# Side-chain replacements in a minibinder against methionine sulfoxide reductase MsrA

The target was the peptide methionine sulfoxide reductase MsrA from Peptoniphilaceae.

Target sequence: MANIVLAGGCFWGLEEYFQRTEGVLETQVGYANSNIDHPSYEEVCAGKSKAAEAVKIEYDERILPTQKLLNIFYSIIDPYSYFRQGMDIGRQYRTGIYYEPGDERKALFLKDKEDRQKQSTRKIWVEVEPLDNFWPAEEYHQRYLQKNPGGYCHIPLPDKVEK

Starting binder sequence: MTPKEVVDILTVRGRLLKGNAGKMPHAMAYLIRKRMLQLINAATLDEAREILRIVRSRKRKAKTARDKLVYQRLEQMFEVRKHTLEEELSQ

In silico complex, binder last:
């Protein structure tokens, strides 16, 4: 079992996609790398908090190898977009992979990004950085699309995410 | 369309989103955001720079918290647009 924190635009759609992914055990939406403690959704949207909207994902590496998880992540975001995903514009919608200090997977995250960058003339804006903090978002935001099936989602959601 | 006209239109749209937060159907909010995005994406680098100057001036002069937040959001979006265009020119 492993944990990863991913930012890829509005966390409603990102969470739902991974909830449908085989090998994902739990998800929690929140705010990664905030400059203030206990940021609210409003503080992030207004730019008072510099956090990214992110999803903490608990997954079983034997079912969902970390490389496969990375492949999925890059396939559902626009890695060439600076502070924008879909119709959502702002610092909170930046893309990123956040790891705990001492995480042995850091080398994998960096090598994978480097390999993808070599295959493209466009700059990859996905940041690979330490997770300084993660603040769970308000309960209203957790599993939002399961609670509100007709809600906004900028990511196409299949009935089942293929591995 | 001039930078001032773009800012005027975006201000009206931003006020609608801010004044109706939580009360507006998701589909309506989506349409308003889509129309705003079209105007943002149409801006050239010179236009984005001029729009930013106008937005920042209006933010400093804004008399209500709502209007300050509207101009803060517009500033964020055009900072992103300007940076994107600057990066495209350097590639």
């Amino acid at each position: 079992m492993a944990n990863i924190v991913l930012a890829g635009g509005c966390f409603w759609g990102l969470e739902e996609y991974f909830q449908r992914t085989e090998g994902v055990l739990e998800t929690q939406v929140g705010y990664a790398n905030s400059n203030i403690d206990h940021p609210s959704y409003e503080e992030v949207c207004a730019g008072k908090s510099k956090a990214a909207e992110a999803v903490k994902i608990e997954y079983d590496e034997r079912i969902l190898p970390t490389q496969k998880l990375l492949n999925i992540f890059y396939s559902i975001i626009d890695p060439y977009s600076y502070f924008r995903q879909g119709m959502d514009i702002g610092r909170q919608y930046r893309t990123g992979i956040y790891y705990e200090p001492g995480d042995e997977r850091k080398a994998l995250f960096l090598k994978d990004k480097e390999d993808r960058q070599k295959q493209s003339t466009r700059k990859i804006w996905v940041e690979v950085e330490p997770l300084d903090n993660f603040w769970p978002a308000e309960e209203y935001h957790q599993r939002y699309l399961q609670k509100n099936p007709g809600g906004y989602c900028h990511i196409p959601l299949p009935d089942k995410v293929e591995k | 369309m001039t930078p001032k006209e773009v800012v005027d239109i975006l201000t009206v749209r931003g006020r609608l989103l801010k004044g109706n937060a939580g009360k507006m159907p998701h589909a309506m909010a989506y349409l308003i955001r889509k129309r705003m995005l079209q105007l943002i994406n149409a801006a050239t680098l010179d236009e984005a720079r001029e729009i930013l100057r106008i937005v920042r001036s209006r933010k400093r002069k804004a008399k209500t918290a709502r209007d300050k937040l509207v101009y803060q959001r517009l500033e964020q979006m055009f900072e992103v647009r300007k940076h994107t265009l600057e990066e495209e020119l350097s590639q």

All structures and outcomes described here are computed predictions, plausible but not verified by experiment.

## R73M

The starting design served as the first parent, the best design so far against which a mutant was compared. Its Arg73, on helix 4, formed a hydrogen bond to the backbone of target Ile89 and was replaced with methionine. The modelled interface deteriorated sharply, and the binder could no longer be placed reliably on the target. Methionine has a long, flexible side chain but no hydrogen-bond donor on it, so loss of the backbone bond was a likely cause.

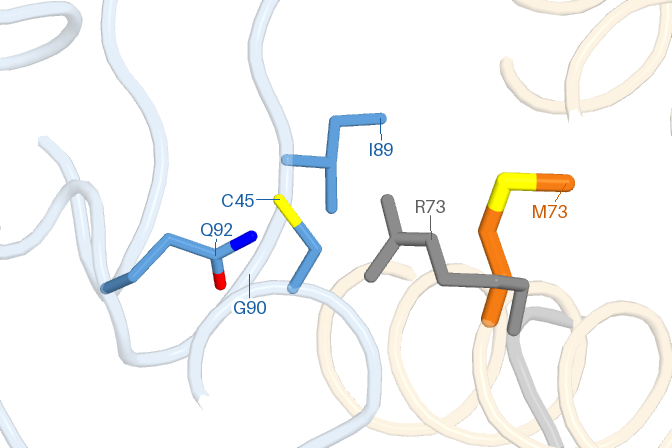
The R73M replacement with target Cys45, Ile89, Gly90 and Gln92, showing the old side chain in gray, the new one in orange and target residues in blue. Throughout, dashed lines are the polar contacts of just the one model drawn; the description keeps to bonds found in a majority of the models.

## E87D

Binder Glu87, further along helix 4, lay against target Trp125 and was shortened to aspartate. This left the modelled interface essentially unchanged, and the parent was kept. Asp87 only grazed the tryptophan, while binder Arg33 came into contact with target Met87. Either the packing at position 87 contributed little, or the new contact offset its loss.

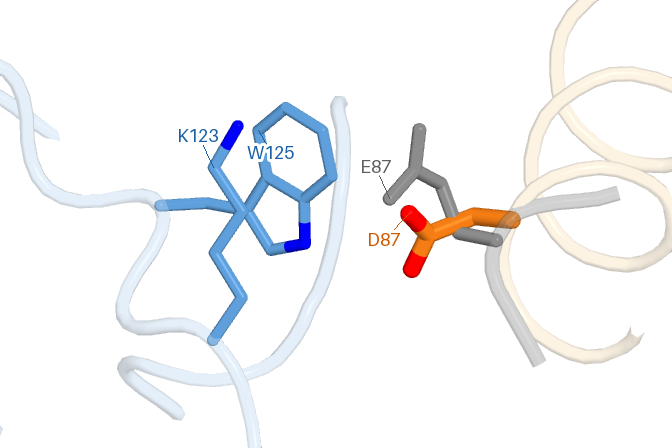
The E87D replacement with target Lys123 and Trp125.

## R73A

Alanine was substituted for binder Arg73, the hydrogen-bond partner of the target Ile89 backbone. The modelled interface deteriorated, so the arginine stayed. Ala73 made no lasting contact with the target, binder Ile40 lost its packing against target Ile89, and binder Gln76 moved its hydrogen bond from the backbone of target Ala46 to that of Arg91. These shifts suggested that the arginine also helped hold the rest of the binding face in register.

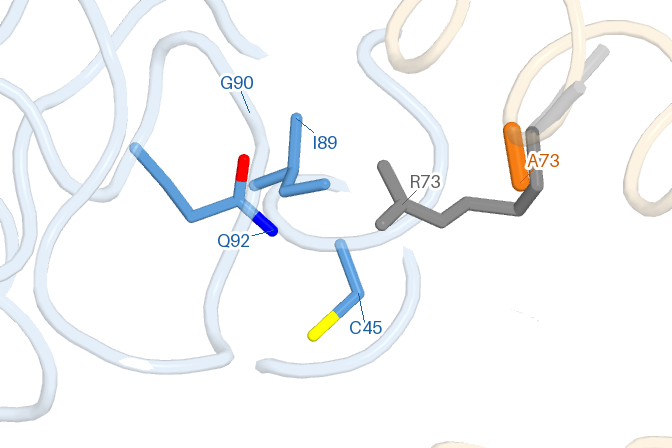
The R73A replacement with target Cys45, Ile89, Gly90 and Gln92.

## Q76G

Gln76, on binder helix 4, was hydrogen-bonded to the backbone of target Ala46, itself part of a helix. With glycine in its place, the modelled interface deteriorated severely and the mutant was set aside. No dependable binding arrangement emerged. Glycine removes the side chain and also tends to destabilize helices, and either effect could have been responsible.

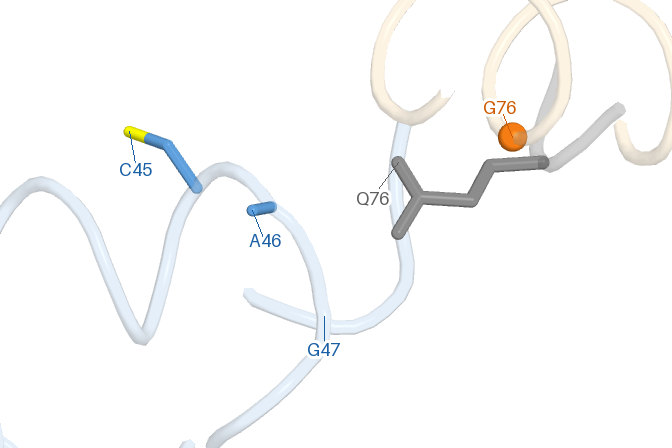
The Q76G replacement with target Cys45, Ala46 and Gly47.

## N41D

On binder helix 2, Asn41 formed a hydrogen bond with Arg84 in a target loop. Replacing it with aspartate improved the modelled interface. Asp41 formed a salt bridge with the same arginine, probably because it offered a complementary negative charge in nearly the same shape as asparagine. Elsewhere, binder Gln72 gained a hydrogen bond to the backbone of target Ala46, and binder Ile40 lost its contact with target Ile89. The N41D mutant became the parent.

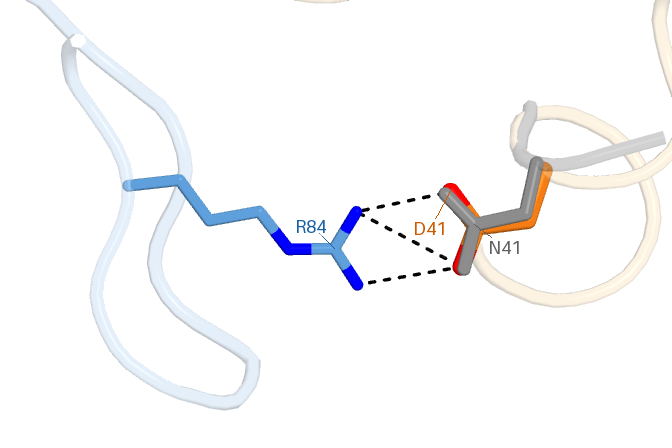
The N41D replacement with target Arg84.

## L69F

Leu69, on binder helix 4, made only glancing contact with target Ala46 and was replaced with phenylalanine. The modelled interface improved. Phe69 rested against target Cys45 and Ala46, suggesting that the larger ring covered a helical surface at the limit of leucine's reach. Binder His26 also gained packing against target Gly151, binder Ile40 returned to target Ile89, and binder Gln76 added a hydrogen bond to the backbone of target Cys45, although binder Gln72 lost its bond to target Ala46. N41D/L69F was carried forward.

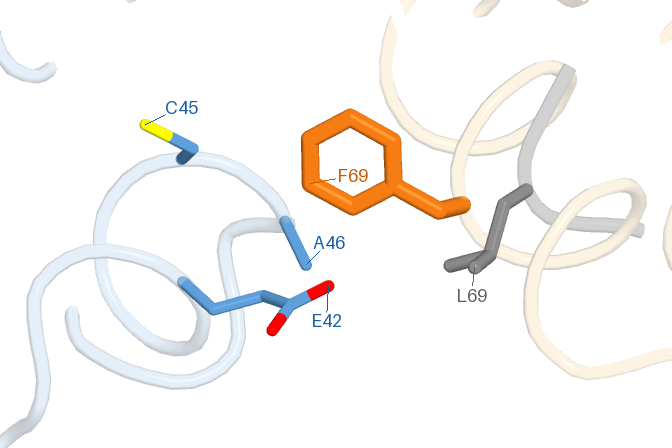
The L69F replacement with target Glu42, Cys45 and Ala46.

## F69I

Binder Phe69, which covered target Cys45 and Ala46, was next exchanged for isoleucine. In this mutant the modelled interface deteriorated, and phenylalanine was retained. Ile69 had no persistent contact with the target, though binder Gln72 now leaned on target Ala46. Together with the result for leucine, this implied that hydrophobicity alone was insufficient and that the reach or flat face of the ring mattered.

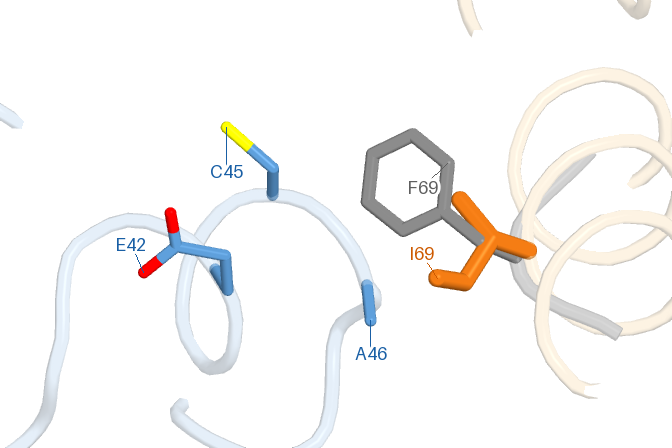
The F69I replacement with target Glu42, Cys45 and Ala46.

## R73M in the N41D/L69F parent

In this parent, binder Arg73 lay against target Cys45 as well as bonding to the backbone of target Ile89. Methionine was again put in its place. The modelled interface deteriorated, though less than when the starting design received the same replacement. Met73 kept the Cys45 contact but lacked the backbone bond, and binder Gln76 lost its bond to target Ala46. The replacements already adopted may have cushioned the loss, but packing apparently could not stand in for the polar contact. Arg73 was kept.

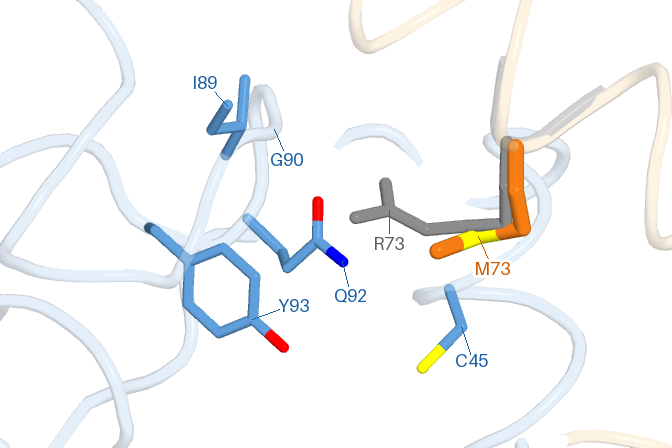
The R73M replacement with target Cys45, Ile89, Gly90, Gln92 and Tyr93.

## L37V

Leu37, on binder helix 2, sat against the target loop residues Arg84, Met87 and Ile89. It was replaced with the smaller valine, and the modelled interface improved. Val37 still touched Met87 and Ile89 but no longer Arg84, while binder Lys34 gained packing against target Met87. A shorter side chain may have let the helix settle against the loop, or left target Arg84 more room to pair with binder Asp41. L37V/N41D/L69F became the parent.

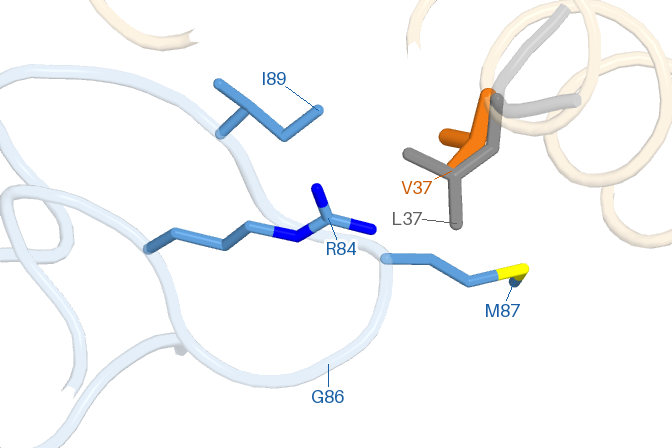
The L37V replacement with target Arg84, Gly86, Met87 and Ile89.

## R73N

Binder Arg73, still touching target Cys45 and bonded to the Ile89 backbone, was replaced with asparagine. The result was a deterioration of the modelled interface, and the parent stood. Asn73 merely brushed Cys45. Binder Gln76 gave up its bond to target Ala46, instead contacting target Gly90 and bonding to the backbone of target Arg91. Asparagine can donate hydrogen bonds but was presumably too short to reach Ile89. Considered alongside methionine and alanine, it pointed to a need for both length and a polar tip.

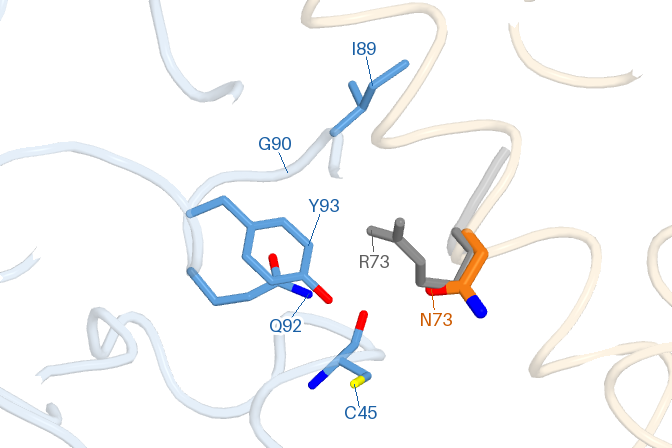
The R73N replacement with target Cys45, Ile89, Gly90, Gln92 and Tyr93.

## Q72A

Gln72, on binder helix 4, was in marginal contact with target Ala46 and was trimmed to alanine. The modelled interface neither improved nor deteriorated appreciably, and the replacement was not adopted. Ala72 did pack against Ala46, but this small nonpolar contact seemed to be worth about as much as the glutamine it displaced.

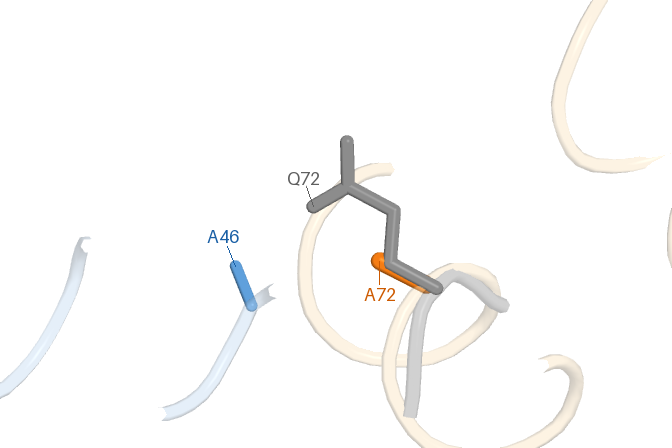
The Q72A replacement with target Ala46.

## E87L

Leucine was introduced in place of binder Glu87, which rested on target Trp125. The modelled interface held about level, so glutamate remained. Leu87 also lay against the tryptophan, but binder His83 lost its own contact with that ring. Any benefit of a more hydrophobic side chain may have been cancelled by this loss, although the similar outcome with aspartate suggested a generally tolerant position.

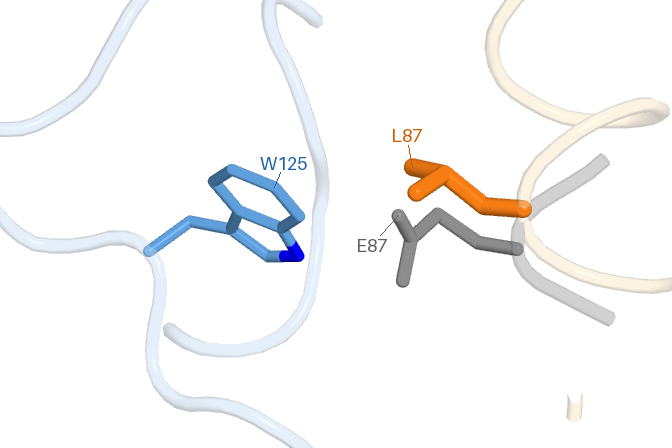
The E87L replacement with target Trp125.

## V80L

Val80, on binder helix 4, nestled against the target loop residues Phe83 and Ile89. When it was enlarged to leucine, the modelled interface deteriorated greatly. Leu80 kept both contacts and also reached target Tyr82 and Gly90, so the contacts alone did not explain the result. One possibility was that valine already filled the available space and that leucine crowded the loop. The parent kept its valine.

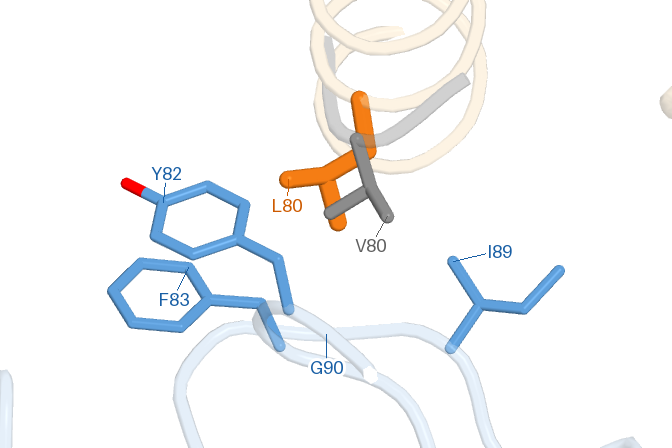
The V80L replacement with target Tyr82, Phe83, Ile89 and Gly90.

## R66L

Arg66, on binder helix 4, had no sustained contact with the target and was replaced with leucine. Little changed in the modelled interface, and the mutant was not carried forward. Leu66 likewise failed to engage the target, which probably explained why exchanging a charged side chain for a nonpolar one mattered so little.

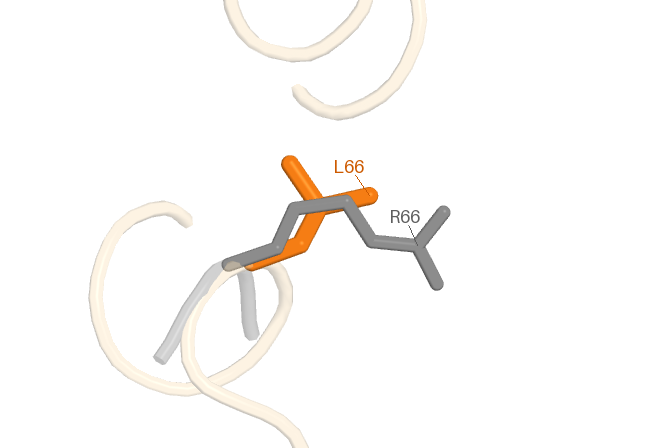
The R66L replacement, with no target residue near enough to be drawn.

## Q76N

Binder Gln76, hydrogen-bonded to the backbones of target Cys45 and Ala46, was shortened to asparagine. The modelled interface remained comparable to that of the parent, which was retained. Asn76 preserved the bond to Ala46 but not the bond to Cys45. Set against the glycine mutant of the starting design, this suggested that an amide able to reach Ala46 was sufficient here.

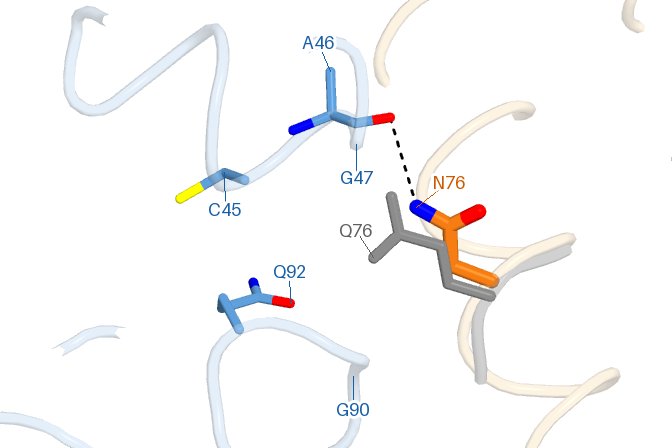
The Q76N replacement with target Cys45, Ala46, Gly47, Gly90 and Gln92.

## L37V/N41D/L69F

The highest-ranked design of the series was L37V/N41D/L69F. Its modelled interface was greatly improved over that of the starting design and was predicted with confidence.

Final binder sequence: MTPKEVVDILTVRGRLLKGNAGKMPHAMAYLIRKRMVQLIDAATLDEAREILRIVRSRKRKAKTARDKFVYQRLEQMFEVRKHTLEEELSQ

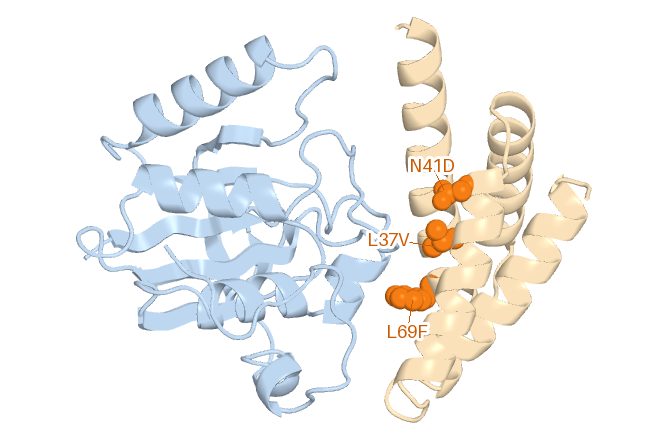
The whole final complex, with the target in pale blue, the binder in pale orange and the side chains of L37V/N41D/L69F as orange spheres.

## What the predictions favored against MsrA

The predictions favored a binder that engaged the target loop around Ile89 with both helix 2 and helix 4. On helix 2, they preferred aspartate at position 41, paired with target Arg84, and a compact valine at position 37 against target Met87 and Ile89. On helix 4, they preferred an aromatic ring at position 69 over target Cys45 and Ala46, arginine at 73 reaching the target Ile89 backbone, glutamine or asparagine at 76 bonded to the target Ala46 backbone, and a small hydrophobic side chain at 80 against target Phe83 and Ile89.

Other contacts in the final model came from positions that were never varied, so their preferences remained unknown. Binder Tyr30 and Lys34 lay against target Met87, binder Ile40 and Met77 against target Ile89, binder His26 against target Gly150 and Gly151, and binder His83 against target Tyr82 and Trp125. Binder Lys18 formed a salt bridge with target Glu42.

Binder positions 66, 72 and 87 tolerated the replacements tried without clear predicted benefit. The predictions disfavored shortening Arg73 or removing its polar tip, placing glycine at 76, using leucine or isoleucine instead of the ring at 69, and enlarging valine to leucine at 37 or especially 80, even though leucine touched more of the target at both positions.